The target is Diflavin flavoprotein A 1 from Planctomycetia, or possibly one domain of it.

Target sequence: MSDPLPVLGRVPSGIFILTIGRGERATGMLASWVMQAGFEPPCVTVAVKRGRYVAEWLAAGEPFVLNVVGEKQHQFLKQFGKGFEPGEAAFEGVDVEAASNGVPALVGVVGRLECLPVSHVDSGDHLIFLATVTGGELSSAELPPMVHVRKSGANY

Starting minibinder sequence: SSEEEIERRVEEFRKEVQLLFDVIEEYKKLKKVEELEEAKKKVKRVIRKYRKLSKEVRKKVRKDFREAMKAYTDFFLMYQENKPEIEEEER

All structures and binding effects described here are computed predictions, not measurements.

The first round puts glutamate in place of the binder's Asp74, and predicted affinity is essentially unchanged. This position on helix 3 makes no lasting contact with the target through either acid, so the extra length has nothing to act on. The starting design remains the parent sequence, on which the next replacement is made and against which it is judged.

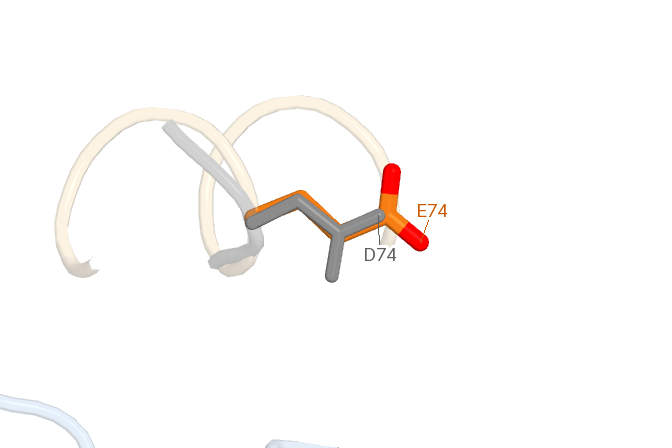
Glutamate in place of Asp74, with the old side chain gray and the new one orange; target residues, blue in the close-ups, are too distant to appear here. Each close-up shows one of several predicted models, with close polar atoms joined by dashes; a bond that most other predictions lack is treated as absent in the text.

With tyrosine in place of Met69, also on helix 3, the binder underperforms badly in silico. Methionine rests against the target's Thr134, whereas the variant cannot be placed on the target with any certainty. A rigid ring may not fit where a slim, flexible chain does. Methionine stays.

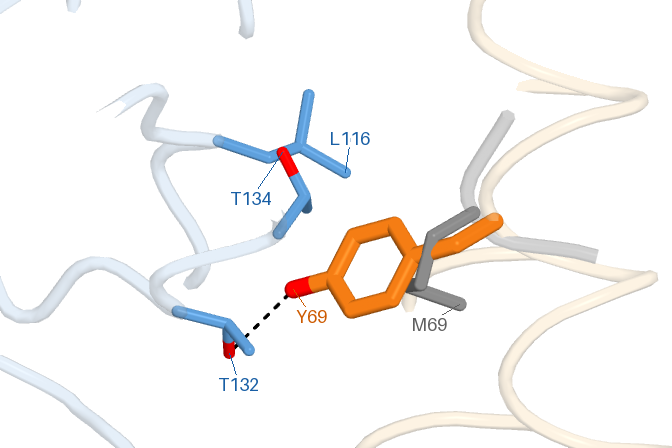
Tyrosine in place of Met69, with target residues Leu116, Thr132 and Thr134.

Glutamate in place of Pro84, in a binder loop, comes out level with the parent sequence. Proline has no regular partner on the target, while glutamate forms a salt bridge with the target's Arg25. Charge pairs often gain little because both partners are already well satisfied by water, which may be the case here. The replacement is not kept.

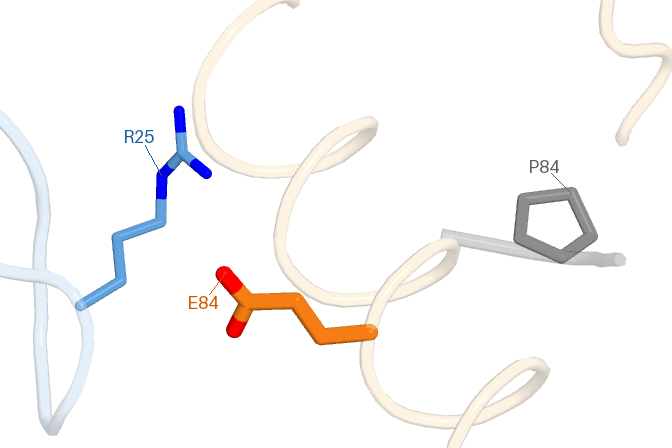
Glutamate in place of Pro84 near target Arg25, with the old binder overlaid on the new pose.

The next round combines arginine in place of Gln80 with glutamate in place of Pro84, and the prediction barely moves. The hydrogen bond from Gln80 to the target's Glu62 becomes a salt bridge, and Glu84 again pairs with the target's Arg25. However, Arg80 also brings its positive charge near Arg25, so repulsion may offset the attraction. Neither replacement is carried forward.

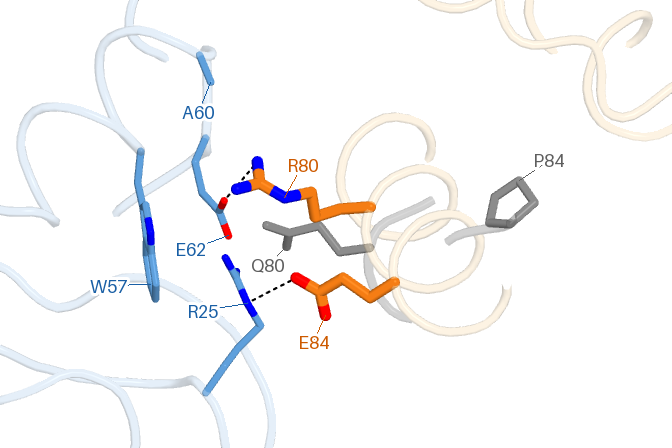
Arginine in place of Gln80 and glutamate in place of Pro84, with target residues Arg25, Trp57, Ala60 and Glu62.

On helix 2, isoleucine in place of Val43 together with asparagine in place of Arg51 lowers predicted affinity. In the parent sequence, Val43 only grazes the target's Leu116, and Arg51 lies against the target's Pro41. Asparagine may be too short to preserve that packing, but the variant has no reliable modelled position, and the two effects cannot be separated. Both replacements are dropped.

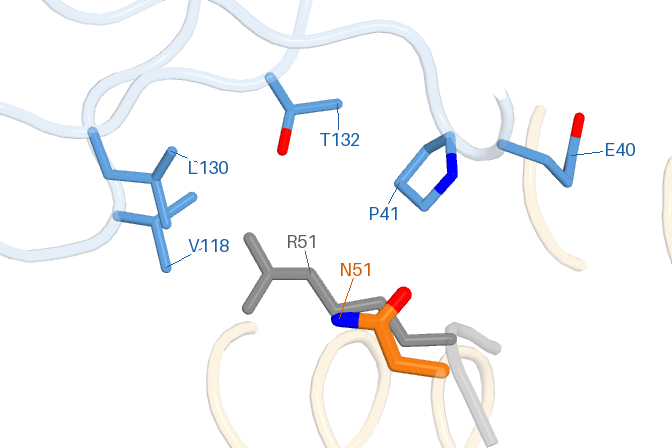
Asparagine in place of Arg51, with target residues including Glu40, Pro41 and Val118.

Tyrosine in place of Arg66 and isoleucine in place of Thr73, both on helix 3, together come out ahead in the prediction. Where Arg66 makes no lasting contact, tyrosine brushes the target's Glu40, Pro41, Pro42, Val133 and Thr134. Isoleucine keeps threonine's contacts with the target's Pro63 and Asn101 and also reaches Thr134. Branched like threonine but larger and nonpolar, it plausibly covers this patch more fully, although either replacement could be behind the gain. Both enter the new parent sequence.

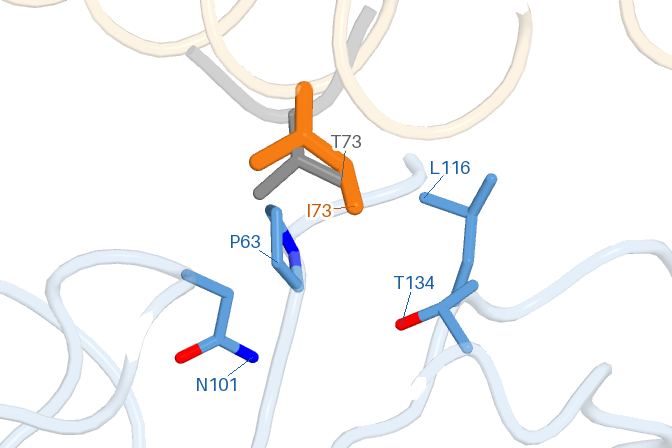
Isoleucine in place of Thr73, with target residues Pro63, Asn101, Leu116 and Thr134.

Alanine in place of Lys40, on helix 2, makes the design less likely to bind, by the model. Lysine donates a hydrogen bond to the backbone of the target's Ala60, and alanine loses touch with the target. With neither the reach nor a donor group, it seems to give up a useful interaction, so lysine is retained.

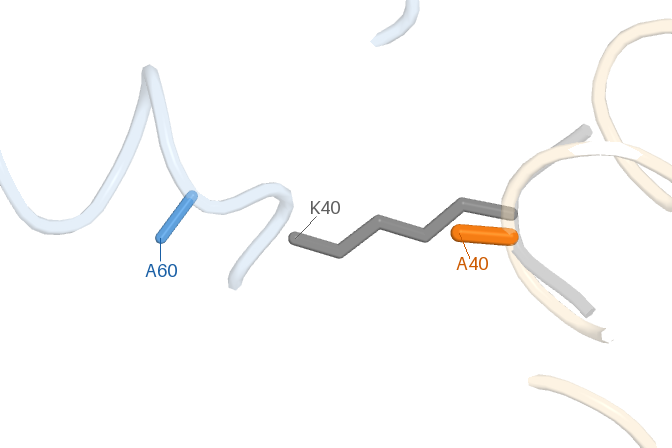
Alanine in place of Lys40, with target Ala60.

Predicted affinity is far lower with tyrosine in place of Arg51. Arginine packs against the target's Pro41, while the variant finds no dependable binding arrangement. Because this replacement is made alone, it shows that position 51 is sensitive in its own right. The site may need arginine's flexibility, or its positive charge in the neighborhood of the target's Glu40. The parent sequence stands.

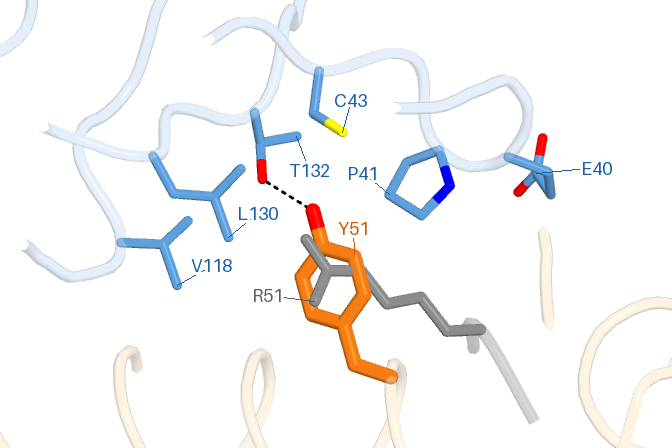
Tyrosine in place of Arg51, with target residues including Glu40, Pro41, Val118 and Leu130.

A variant with histidine in place of Phe76 and valine in place of Leu77 comes out behind in the prediction. On helix 3, Phe76 spans the target's Gly61, Glu62 and Pro63, of which the smaller, more polar histidine holds only Pro63. Valine settles against the target's Asn101, where leucine only skims Asn101 and Arg22. Elsewhere, the binder's Gln80 gains contact with Arg22, and its Ile73 loses the target's Thr134. Poorer coverage by histidine is a plausible cause, though this round does not isolate it, and the pair is discarded.

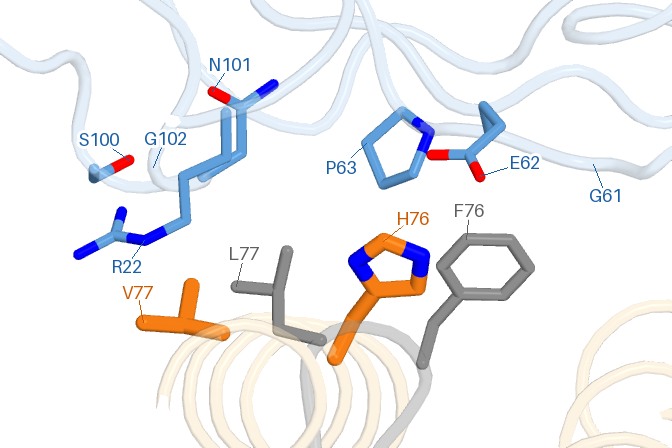
Histidine in place of Phe76 and valine in place of Leu77, with target residues including Arg22, Gly61, Glu62, Pro63 and Asn101.

Arginine in place of Lys44 performs about like the parent sequence in silico. From helix 2, lysine leans on the target's Val118, while arginine forms a hydrogen bond to that strand residue's backbone. The two long, basic side chains appear to serve about equally well, and lysine stays.

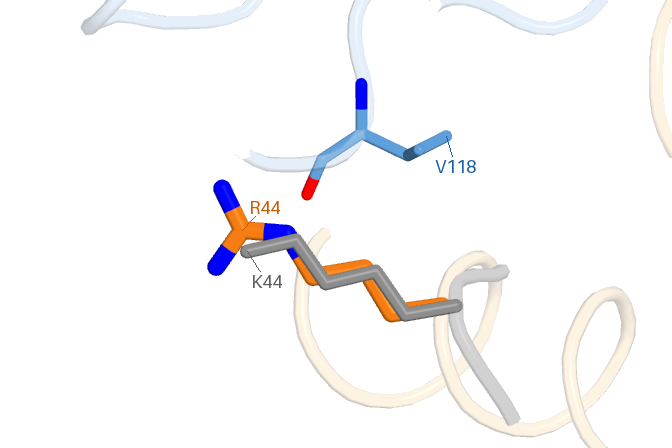
Arginine in place of Lys44, with target Val118.

Putting glycine in place of Leu77 leaves predicted affinity about where it was. Leucine's light touches on the target's Arg22 and Asn101 shrink to a faint one on Arg22, and the binder's Glu81 loses its salt bridge to that arginine. This suggests that neither the leucine side chain nor the bridge contributes much. Glycine is not adopted.

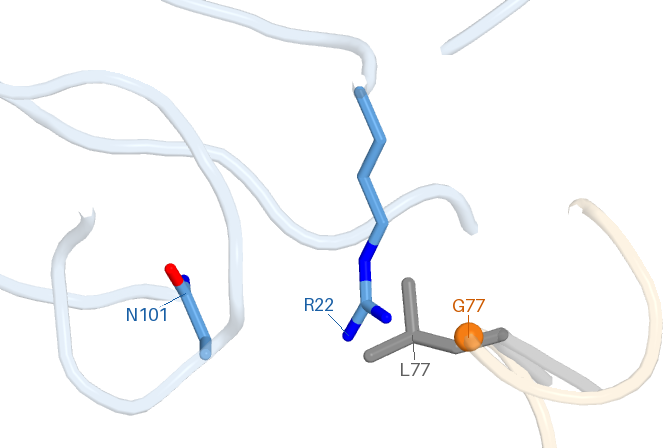
Glycine in place of Leu77, with target residues Arg22 and Asn101.

With isoleucine in place of Lys40, the binder underperforms in silico. Isoleucine just reaches the target's Ala60 but cannot form lysine's hydrogen bond to its backbone. Taken with the alanine result, this suggests that the site needs lysine's polar tip and that nonpolar bulk is no substitute. Lys40 remains.

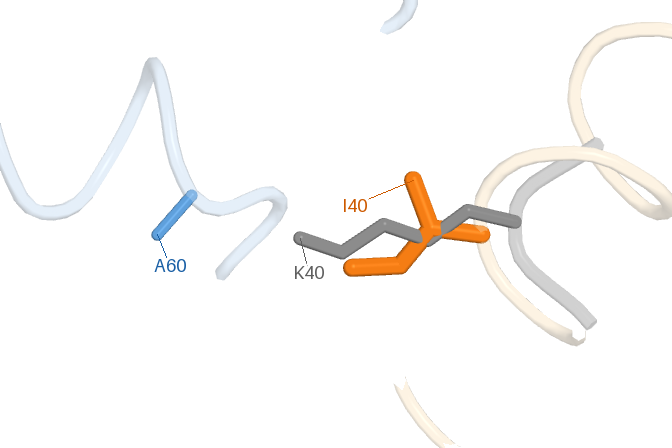
Isoleucine in place of Lys40, with target Ala60.

Isoleucine in place of Arg51, paired with tryptophan in place of Ile73, comes out far behind in the prediction. In the parent sequence, Arg51 meets the target's Pro41, and Ile73 fits among the target's Pro63, Asn101 and Thr134. The variant's placement is too uncertain to show new contacts. Tryptophan may be too bulky, but position 51 is already known to be sensitive, so either could be responsible. Neither is kept.

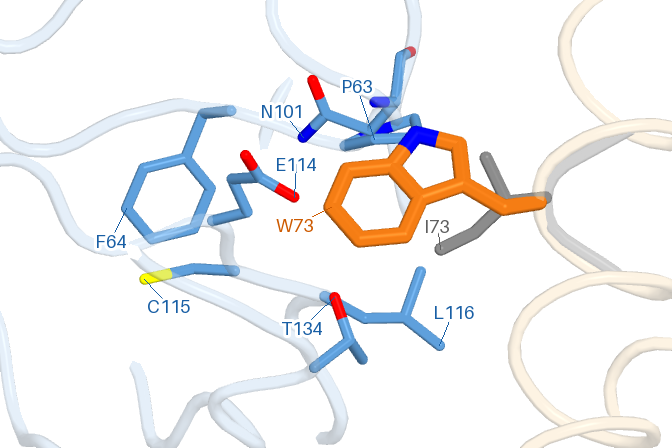
Tryptophan in place of Ile73, with the variant overlaid on the earlier pose near target residues including Pro63, Asn101, Leu116 and Thr134.

Tyrosine in place of the binder's Arg62, on helix 3, gives lower predicted affinity. Arginine forms a salt bridge with the target's Glu40, and the uncharged tyrosine finds no stable contact. Unlike the bridge from the binder's Glu81, this charge pair appears to matter, perhaps because the binder's Tyr50 and Arg58 also close around Glu40 and partly shield it from water. Arginine is retained.

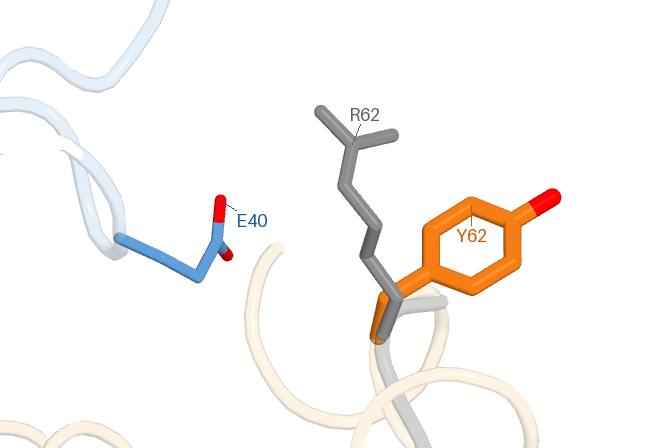
Tyrosine in place of Arg62, with target Glu40.

Phenylalanine in place of Leu77 outperforms the parent sequence in silico by a wide margin. Leucine only glances off the target's Arg22 and Asn101, whereas the ring packs against Arg22, Pro63 and Val103. It probably fills space that leucine leaves open, which would also explain why glycine costs so little. A position that tolerates losing its side chain can still reward a larger one. Phe77 joins Tyr66 and Ile73 in the parent sequence.

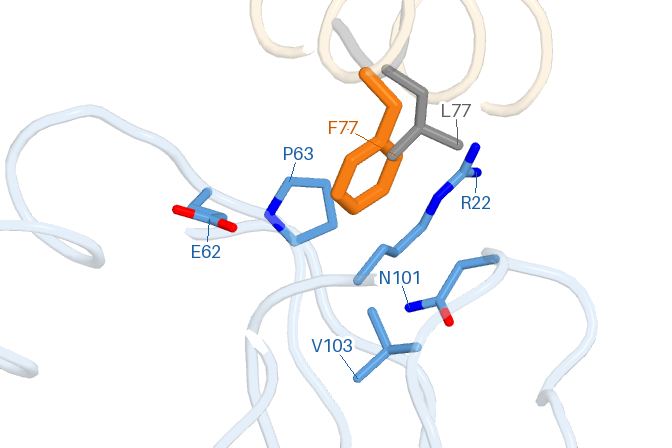
Phenylalanine in place of Leu77, with target residues Arg22, Glu62, Pro63, Asn101 and Val103.

With leucine in place of Glu35 and glutamate in place of Arg48, the design is about as likely to bind as before, by the model. Neither helix 2 position engages the target consistently before or after, which probably explains why such large changes in charge go unnoticed. The parent sequence is unchanged.

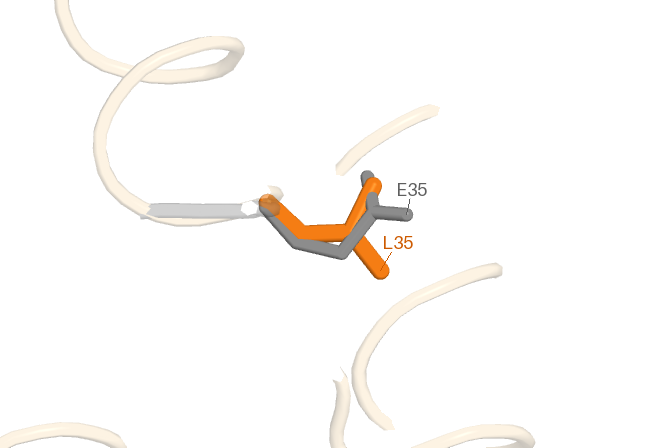
Leucine in place of Glu35, with no target residue near enough to be drawn.

Leucine in place of Ile73, along with tyrosine in place of Phe76, sharply lowers predicted affinity. Leucine keeps the target's Pro63 but loses Asn101 and Thr134, while tyrosine keeps the target's Glu62 and Pro63 but loses Gly61. The losses spread, as the binder's Tyr66, Phe77 and Gln80 stop packing against the target's Thr134, Val103 and Arg25, respectively. Seemingly conservative replacements may thus unsettle the fit along helix 3, though the share of each is unknown. Both are rejected.

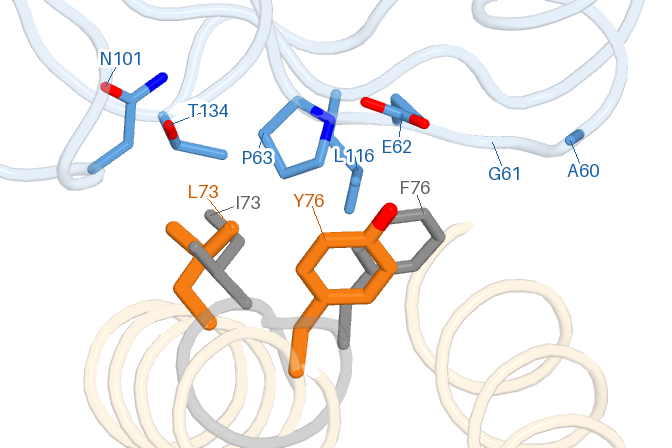
Leucine in place of Ile73 and tyrosine in place of Phe76, with target residues including Gly61, Glu62, Pro63, Asn101 and Thr134.

Glutamate in place of Met78 makes no appreciable difference to the prediction. Neither side chain at this helix 3 position holds a contact with the target. The salt bridge between the binder's Glu81 and the target's Arg22 disappears, again without evident cost. Methionine stays.

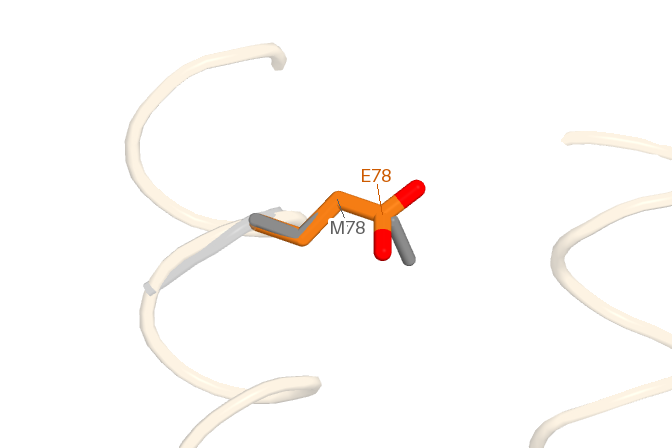
Glutamate in place of Met78, with no target residue close enough to show.

The best design overall carries tyrosine in place of Arg66, isoleucine in place of Thr73 and phenylalanine in place of Leu77. It comes out far ahead of the starting design in the prediction, and its interface is modelled with confidence.

Final minibinder sequence: SSEEEIERRVEEFRKEVQLLFDVIEEYKKLKKVEELEEAKKKVKRVIRKYRKLSKEVRKKVRKDFYEAMKAYIDFFFMYQENKPEIEEEER

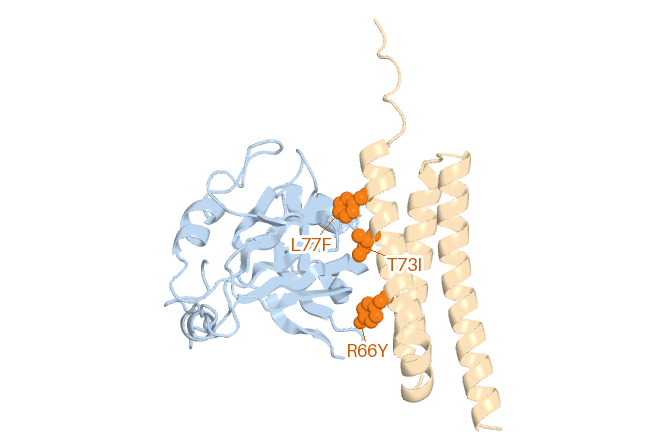
The whole final complex, with the target pale blue, the binder pale orange and the side chains that differ from the start as orange spheres.

Against this target, the predictions favor close nonpolar packing from helix 3 around the target's Pro63, supplied by the binder's Ile73, Phe76 and Phe77. The aromatic ring at position 77 is the clearest single gain, while Ile73 and Tyr66 are supported only as a pair. In the final design, both of these join the binder's flexible Met69 against the target's Thr134.

The predictions also favor long, basic side chains at particular binder positions: Lys40 to donate a hydrogen bond to the target's Ala60 backbone, Arg51 to lie against its Pro41, and Arg62 to pair with its Glu40. The binder's Tyr50, Arg58, Phe65 and Tyr72 make contacts too, but their requirements are untested, and position 44 accepts lysine or arginine.

The replacements to avoid, by the model, are tyrosine at binder position 51, 62 or 69 and nonpolar residues at position 40. Leucine or tryptophan at 73 and histidine or tyrosine at 76 deserve caution, although each falls behind only alongside another replacement. Adding salt bridges at positions 80 and 84, or changing residues that stay clear of the target, brings no predicted benefit.